The surface covered by this minibinder is an acidic patch on a DUF4373 domain-containing protein from Bacteroides sp. It runs from a helix through a loop into a strand, with hydrophobic side chains set among aspartates and glutamates.

Target sequence: MKAFRHETCERTKSNVLKLRMKYGAAGYGVYMMLLERLAMEPKLCHDMDYDALAYEFQESADMIRHIVEDFDLFIIDVETETFSHEQLTSQMATKARRAREEKLLDEFIERRMESPRWAENMAYVHKTSPERVKALLQCTFRDKILSTYTFLPSSSALGHILSDLIKSTFPPKGD

Starting binder, 80 residues: GRIKVAEEDKEEALRNVEEGAPYLGPNLAKAFRRQIREVKSYKQLYRIQQVLYRRVAPYYDPKRLKALLRILERKAEAEG

Co-folded model of the target and the binder:
């Protein structure tokens, strides 16, 4: 994960306040480095190897251990002796869902782009060119779906949204 | 198709967590309790109890935990 969202309210959460009361800004800095370290992992979890983390961060292994274990900030898997972070895992799940949805949207678009009859028929009905219909599909429609909807609409709903967008972009008579 | 972990073995594992709790702290003890309650196999329970042993053994001699580990080792092997 190259980036993750940091909420502005993070430092005021009660468990983060407890961390900051005990370890100050340095403790919060370690908390952020732990999030960055987890974000680098494909599975978003890391071994509870505090000596290795202390070497990497140039910080106290005991402080890192307390931050991981004692403030209810991390999910601990005692079987595997690993830790992870709920919000970071949730952000990755959201990114993975969005990537799958973008692929499905691109497949919806590609099926129509591969059909010369579809673009020609739409251009004929709406008194425009197949080139302009294709550009609308690949750019305007795609951007509208991705910017408007938190979750990808069904194939049926996508069809209706596309039809409405074509009608509004190329109105049938004198519009 | 795994052998279901007997409730009596989970209860003994939980008792060992409570014996060690002063040396684990409340959040780590909570993680042990949750994962023991959710355990799906004797291999999993054995691994969890081995971790518990490593965490508490510096502070006291956990005789009941050692006895349970011998039992769990055999049951985990029987699972295949």
């Amino acid at each position: 994960m190259k980036a993750f969202r940091h909420e502005t309210c993070e430092r005021t959460k009660s468990n983060v306040l407890k961390l900051r009361m005990k370890y100050g800004a340095a403790g919060y800095g370690v908390y952020m480095m732990l999030l960055e370290r987890l974000a680098m992992e494909p599975k978003l979890c890391h071994d509870m190897d505090y000596d290795a983390l202390a070497y990497e961060f140039q910080e106290s292994a005991d402080m890192i251990r307390h931050i991981v274990e004692d403030f209810d900030l991390f999910i601990i898997d005692v079987e595997t002796e690993t830790f992870s972070h709920e919000q970071l895992t949730s952000q990755m799940a959201t990114k993975a869902r969005r990537a799958r949805e973008e692929k499905l949207l691109d497949e919806f678009i590609e099926r129509r782009m591969e059909s010369p009859r579809w673009a020609e028929n739409m251009a004929y009905v709406h008194k425009t060119s197949p080139e302009r219909v294709k550009a609308l599909l690949q750019c305007t429609f795609r951007d509208k779906i991705l910017s408007t909807y938190t979750f990808l609409p069904s194939s049926s709903a996508l069809g209706h949204i596309l039809s409405d967008l074509i009608k509004s972009t190329f109105p049938p008579k004198g519009d | 198709g795994r052998i279901k972990v007997a409730e009596e073995d989970k209860e003994e594992a939980l008792r060992n967590v409570e014996e060690g709790a002063p040396y684990l702290g409340p959040n780590l003890a909570k993680a042990f309790r949750r994962q023991i309650r959710e355990v799906k196999s004797y291999k999993q329970l054995y691994r969890i109890q081995q971790v518990l042993y490593r965490r508490v053994a510096p502070y006291y001699d956990p005789k009941r935990l050692k006895a349970l580990l011998r039992i769990l080792e055999r049951k985990a092997e029987a699972e295949g």

All structures here are computed, and each outcome reflects a prediction about the interface, not a measured affinity.

At the start, the binder's second helix lays Leu28, Ala31 and Phe32 against target Ile76 and Val78, while its third helix offers arginines to target Glu69, Glu79 and Glu81. Each step mutates the incumbent, the best binder so far, and is judged against it. Mutations carry forward only when the modelled interface improves.

The first step puts arginine in place of Ile48 and histidine in place of Arg54, both in the third helix, and the modelled interface deteriorates. Arg48 still rests on target Val78 and adds a salt bridge to Glu79, but His54 loses the bridge to Glu81. Either mutation could be responsible.

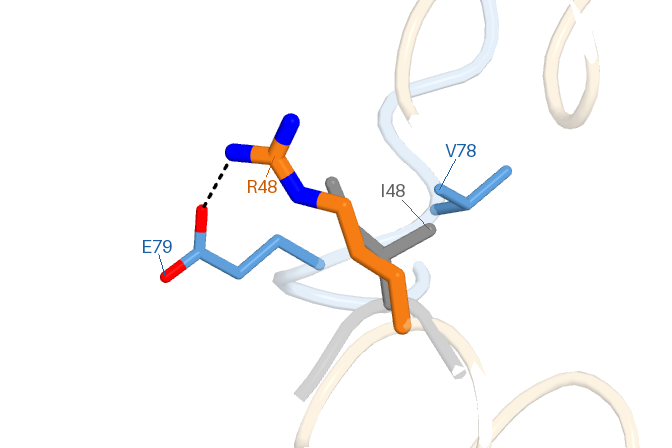
Arginine in place of Ile48 beside target Val78 and Glu79, with the old side chain gray, the new one orange and target residues blue. Throughout, dashed lines are the polar contacts of just the one model drawn; the text follows the consensus of the predictions, so the two can differ.

With lysine in place of Arg55, also in the third helix, the modelled interface deteriorates. The charge is conserved, but its salt bridge moves from target Glu69 to Glu81. Arginine's longer reach and broad guanidinium group may be needed to engage Glu69.

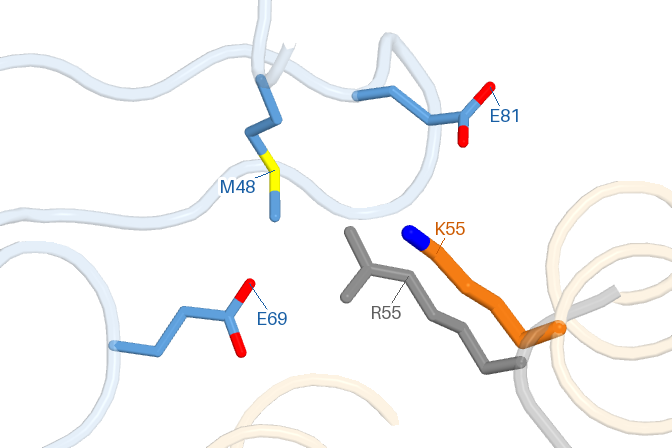
Lysine in place of Arg55, with target Met48, Glu69 and Glu81.

Next come tyrosine in place of Gln44 and isoleucine in place of Arg55. The modelled interface deteriorates sharply. The original third-helix residues supply a hydrogen bond to target Glu79 and the bridge to Glu69. The variant cannot be placed reliably, so its contacts are unknown.

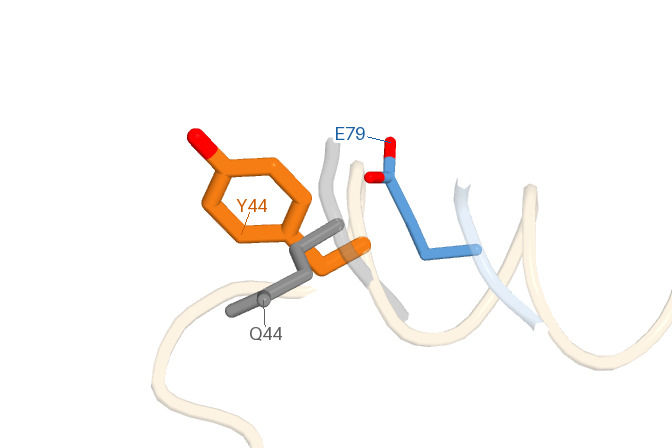
Tyrosine in place of Gln44, with target Glu79.

Serine in place of Pro26 and leucine in place of Asn27, at the start of the second helix, improve the modelled interface. Binder residue 27 trades a hydrogen bond to the backbone of target Glu69 for packing against Asp70, Phe71 and Asp72, although binder Lys30 loses its bridge to Asp72. Residue 26 makes no lasting contact either way, but removing proline could alter the backbone, so credit stays with the pair. This design becomes the incumbent.

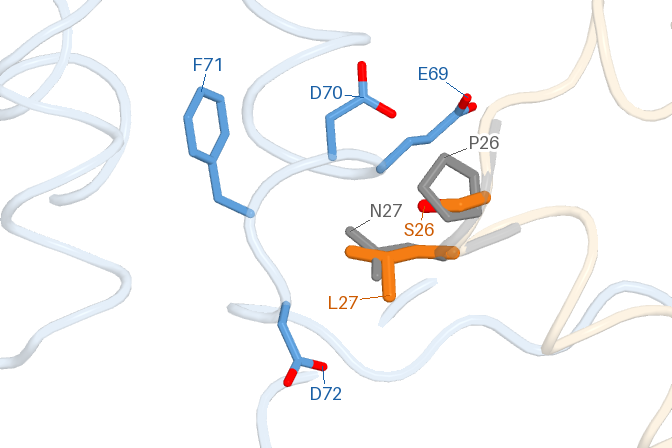
Serine in place of Pro26 and leucine in place of Asn27, with target Glu69 through Asp72.

The modelled interface deteriorates greatly with asparagine in place of Gln35 and tyrosine in place of Arg55. On the second helix, the shorter Asn35 keeps its hold on target Val78 but gives up Asp77. Uncharged Tyr55 only grazes target Met48 and Glu69. Both polar losses plausibly contribute.

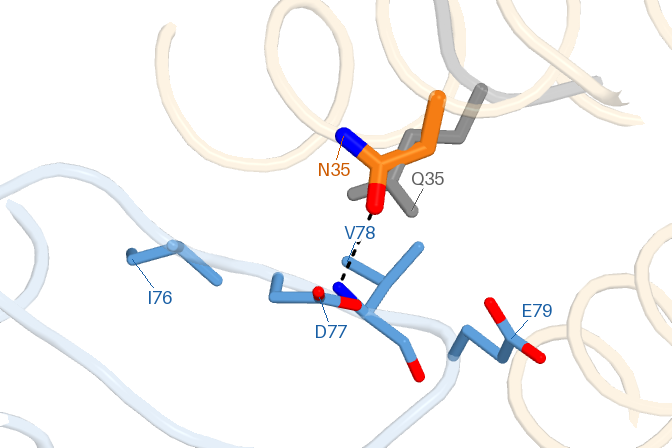
Asparagine in place of Gln35, with target Ile76 through Glu79.

Alanine in place of Arg47 makes the modelled interface deteriorate severely. In the incumbent, this third-helix arginine lies along target Glu79, hydrogen-bonds to its backbone and pairs with Glu81. Alanine merely brushes Glu79. Because the mutation comes alone, it is good evidence that this long, charged side chain matters.

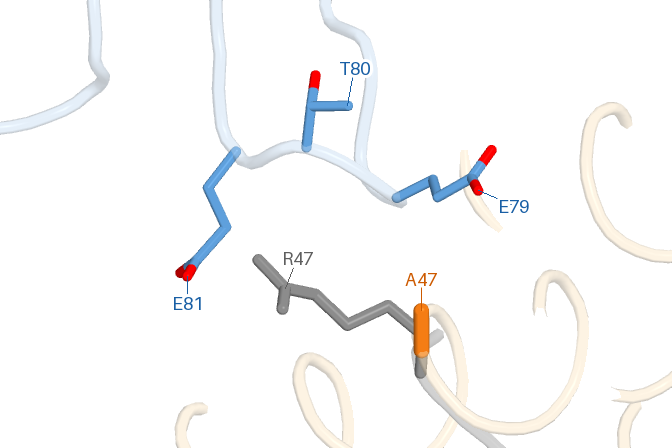
Alanine in place of Arg47, with target Glu79, Thr80 and Glu81.

With tyrosine in place of Ala31 and isoleucine in place of Arg54, the modelled interface deteriorates. Where alanine makes only glancing contact, Tyr31 presses on target Ile75 and Ile76 and hydrogen-bonds to the Phe74 backbone. Ile54, however, abandons target Glu81, a loss that may outweigh the added packing.

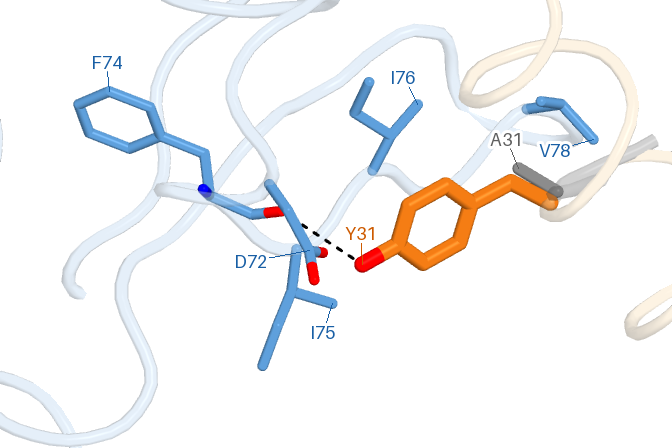
Tyrosine in place of Ala31, with target Asp72, Phe74, Ile75, Ile76 and Val78.

The next step brings lysine in place of Leu27 and serine in place of Ile48, and the modelled interface deteriorates steeply. No dependable binding arrangement emerges. The mutations remove hydrophobic side chains at both ends of the site, one from the target's Asp70 to Asp72 loop and one from Val78 and Glu79.

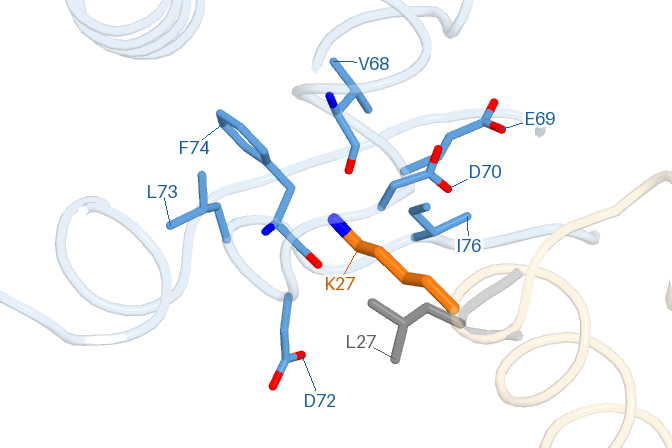
Lysine in place of Leu27, overlaid on the earlier pose, with target residues including Glu69, Asp70 and Asp72.

Tyrosine in place of Leu24 and lysine in place of Arg54 leave the modelled interface essentially unchanged. In the binder's loop, Leu24 scarcely reaches target Glu69, and tyrosine finds no stable partner. Lys54 preserves the bridge to target Glu81, suggesting that either positive side chain serves. The incumbent stays.

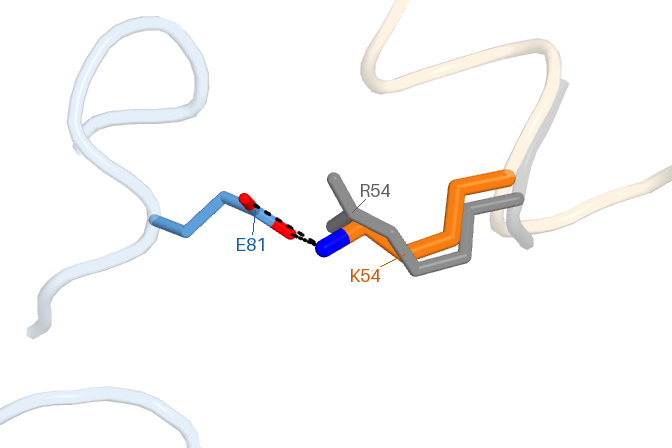
Lysine in place of Arg54, with target Glu81.

Given isoleucine in place of Leu27 and leucine in place of Ala31, the modelled interface deteriorates. Ile27 retains target Asp70 and Asp72 but loses Phe71, while Leu31 settles against Ile76. Isoleucine's branching near the backbone may fit poorly, or position 31 may have little room; the pair cannot separate these possibilities.

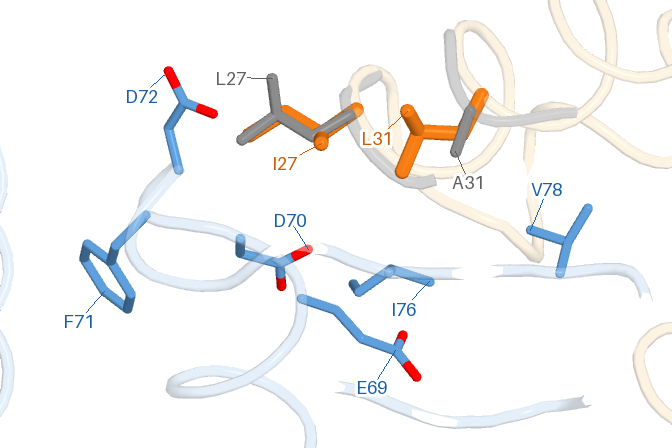
Isoleucine in place of Leu27 and leucine in place of Ala31, with target Glu69 through Asp72, Ile76 and Val78.

Glycine in place of Ala31 arrives with isoleucine in place of Arg47, and the modelled interface deteriorates drastically. The binder's position becomes uncertain. Losing the arginine's links to target Glu79 and Glu81 echoes the earlier alanine result, though glycine may also loosen the second helix.

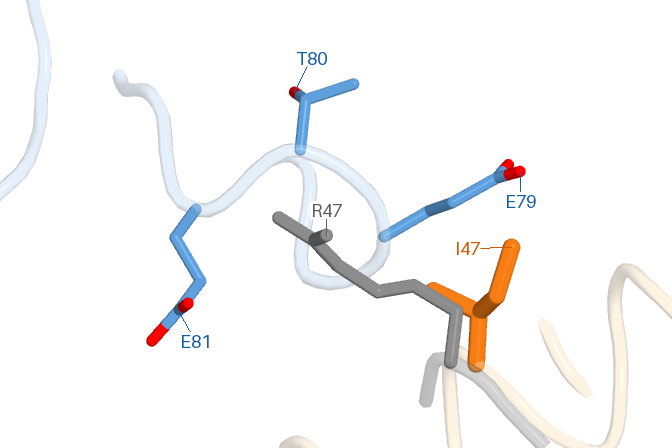
Isoleucine in place of Arg47, with target Glu79, Thr80 and Glu81.

Histidine in place of Gln35 and lysine in place of Ile48 cause a large deterioration in the modelled interface. In the incumbent, both residues meet target Val78, and the glutamine also hydrogen-bonds to Asp77. Disturbing that shared grip is a plausible cause, but there is no trustworthy pose to inspect.

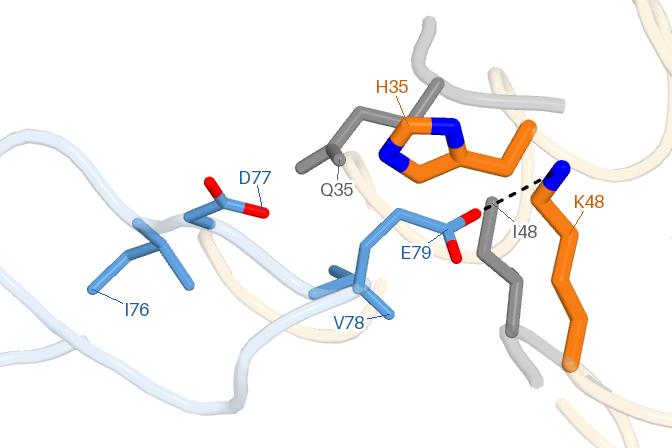
Histidine in place of Gln35 and lysine in place of Ile48, with target Ile76 through Glu79.

With lysine in place of Phe32 and methionine in place of Gln44, the modelled interface again deteriorates sharply. A charge replaces the ring that lies on target Val78, and methionine cannot reproduce glutamine's hydrogen bond to Glu79. Either could hurt, and the variant's placement is too doubtful to say more.

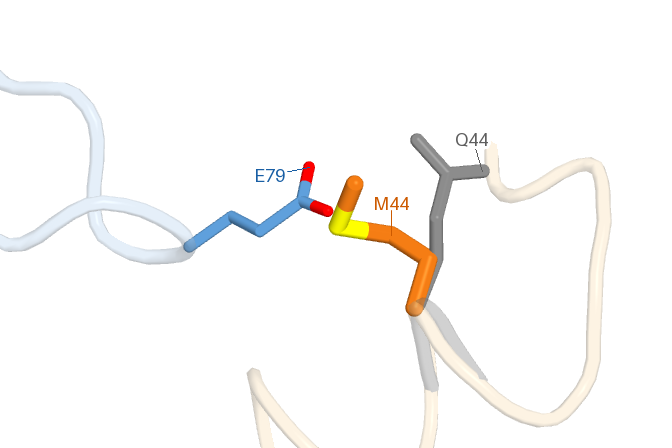
Methionine in place of Gln44, overlaid on the earlier pose, with target Glu79.

The second helix then receives lysine in place of Arg34 and asparagine in place of Gln35. The modelled interface deteriorates. Residue 34 loses only a faint contact with target Ile76, while Asn35 again holds Val78 but misses Asp77. Glutamine's extra methylene seems to let it span both.

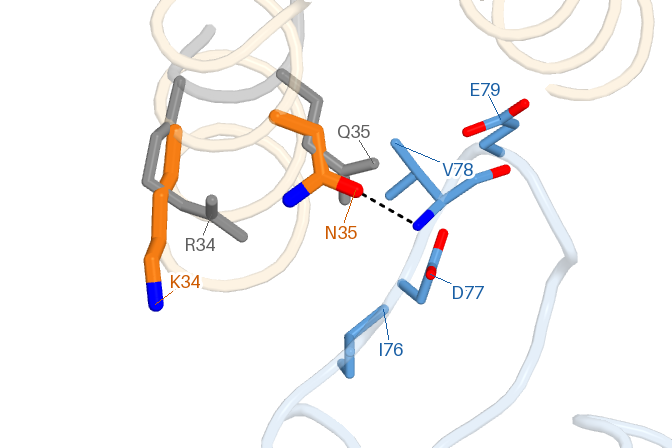
Lysine in place of Arg34 and asparagine in place of Gln35, with target Ile76 through Glu79.

Methionine in place of Leu28, together with serine in place of Arg54, makes the modelled interface deteriorate. Met28 extends its packing from target Ile76 to Met48 and Glu69, but neighbouring binder Leu27 leaves the target's Asp70 to Asp72 loop. Ser54 meanwhile forfeits the bridge to target Glu81. More packing at one position need not help the whole.

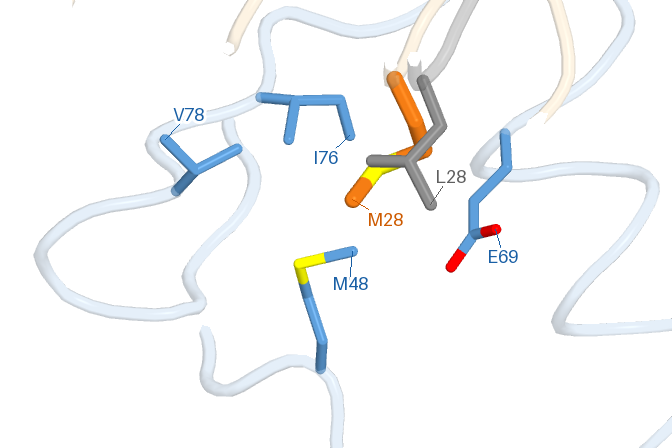
Methionine in place of Leu28, with target Met48, Glu69, Ile76 and Val78.

With leucine in place of Gly25 and lysine in place of Arg54, the modelled interface improves. The loop glycine has no steady partner, whereas leucine lies across target Arg65, His66, Glu69 and Asp70, and binder Ser26 now hydrogen-bonds to Asp70. Lys54 keeps the bridge to target Glu81. The new contacts point toward the leucine, although it is not tested alone. Both mutations enter the incumbent.

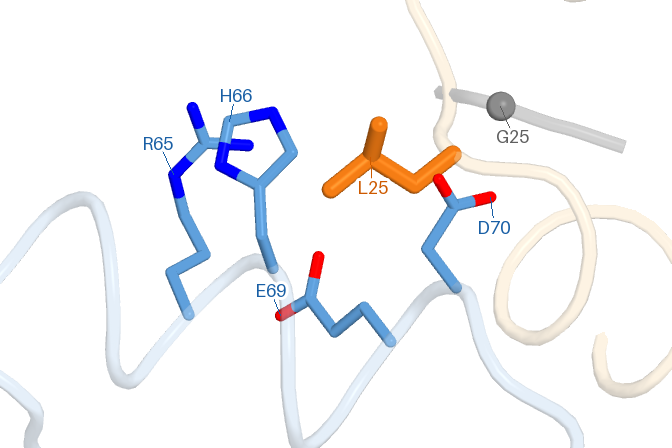
Leucine in place of Gly25, with target Arg65, His66, Glu69 and Asp70.

Asparagine in place of Leu27 restores the starting residue, and the modelled interface improves. Asn27 keeps most of leucine's packing and its backbone hydrogen bond with target Glu69, while its amide adds hydrogen bonds to the backbones of Val68 and Phe74. The starting asparagine lacks these, so binder Leu25 and Ser26 may now position it better. This becomes the incumbent.

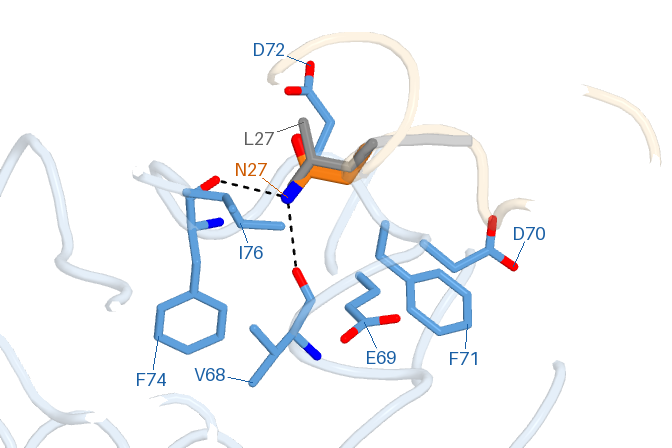
Asparagine in place of Leu27, with target Val68 through Asp72, Phe74 and Ile76.

With aspartate in place of Arg55, the modelled interface deteriorates severely. Arginine bridges to target Glu69 despite the nearby positive charge of target Arg65; aspartate holds nothing. The binder shifts, and its Ser26 and Asn27 lose some contacts. Repulsion from the acidic surface probably compounds the lost bridge.

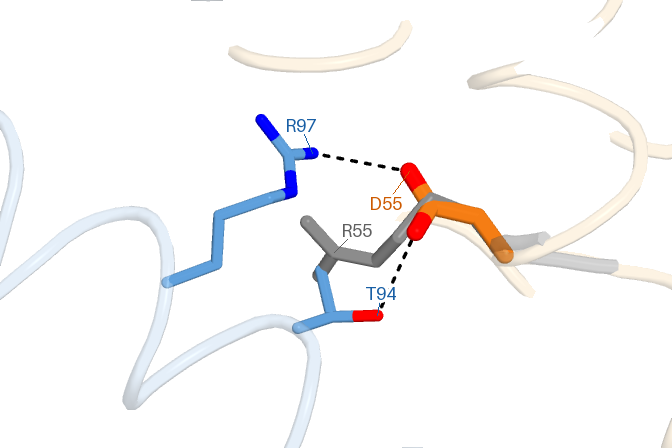
Aspartate in place of Arg55, with the old binder overlaid on the new pose, and target Thr94 and Arg97.

The best design overall has leucine in place of Gly25, serine in place of Pro26 and lysine in place of Arg54. Its modelled interface is greatly improved over the start and is predicted with confidence.

Final binder: GRIKVAEEDKEEALRNVEEGAPYLLSNLAKAFRRQIREVKSYKQLYRIQQVLYKRVAPYYDPKRLKALLRILERKAEAEG

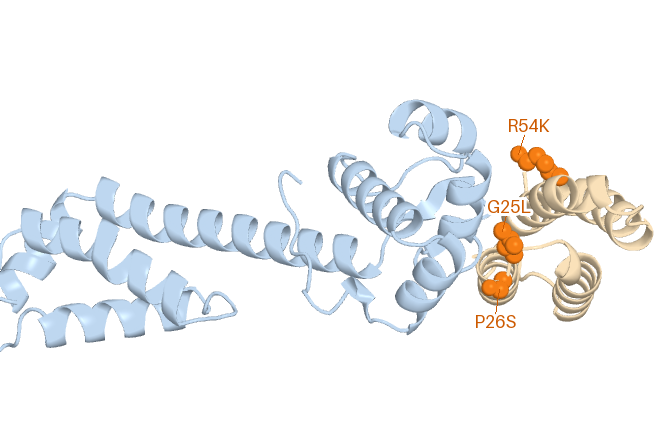
The final complex, target pale blue and binder pale orange, with side chains that differ from the start as orange spheres.

The predictions favor a binder that grips the target's helix and loop around Glu69 and Asp70. The preferred combination is leucine at binder position 25 for packing, serine at 26 for hydrogen bonds, and asparagine at 27 to engage the target's backbone. In the middle, they favor retaining the binder's hydrophobic Leu28, Phe32 and Ile48 and small Ala31 over target Ile76 and Val78, with binder Gln35 and Gln44 reaching target Asp77 and Glu79. That middle group is less certain, since it is tested only in paired mutations.

The clearest predicted preference is for positive charge along the binder's third helix: arginine at 47 for target Glu79 and Glu81, arginine or lysine at 54 for Glu81, and specifically arginine at 55 for Glu69. The models argue against removing or reversing those charges, shortening binder Gln35, or putting polar or charged side chains at binder positions 32 and 48.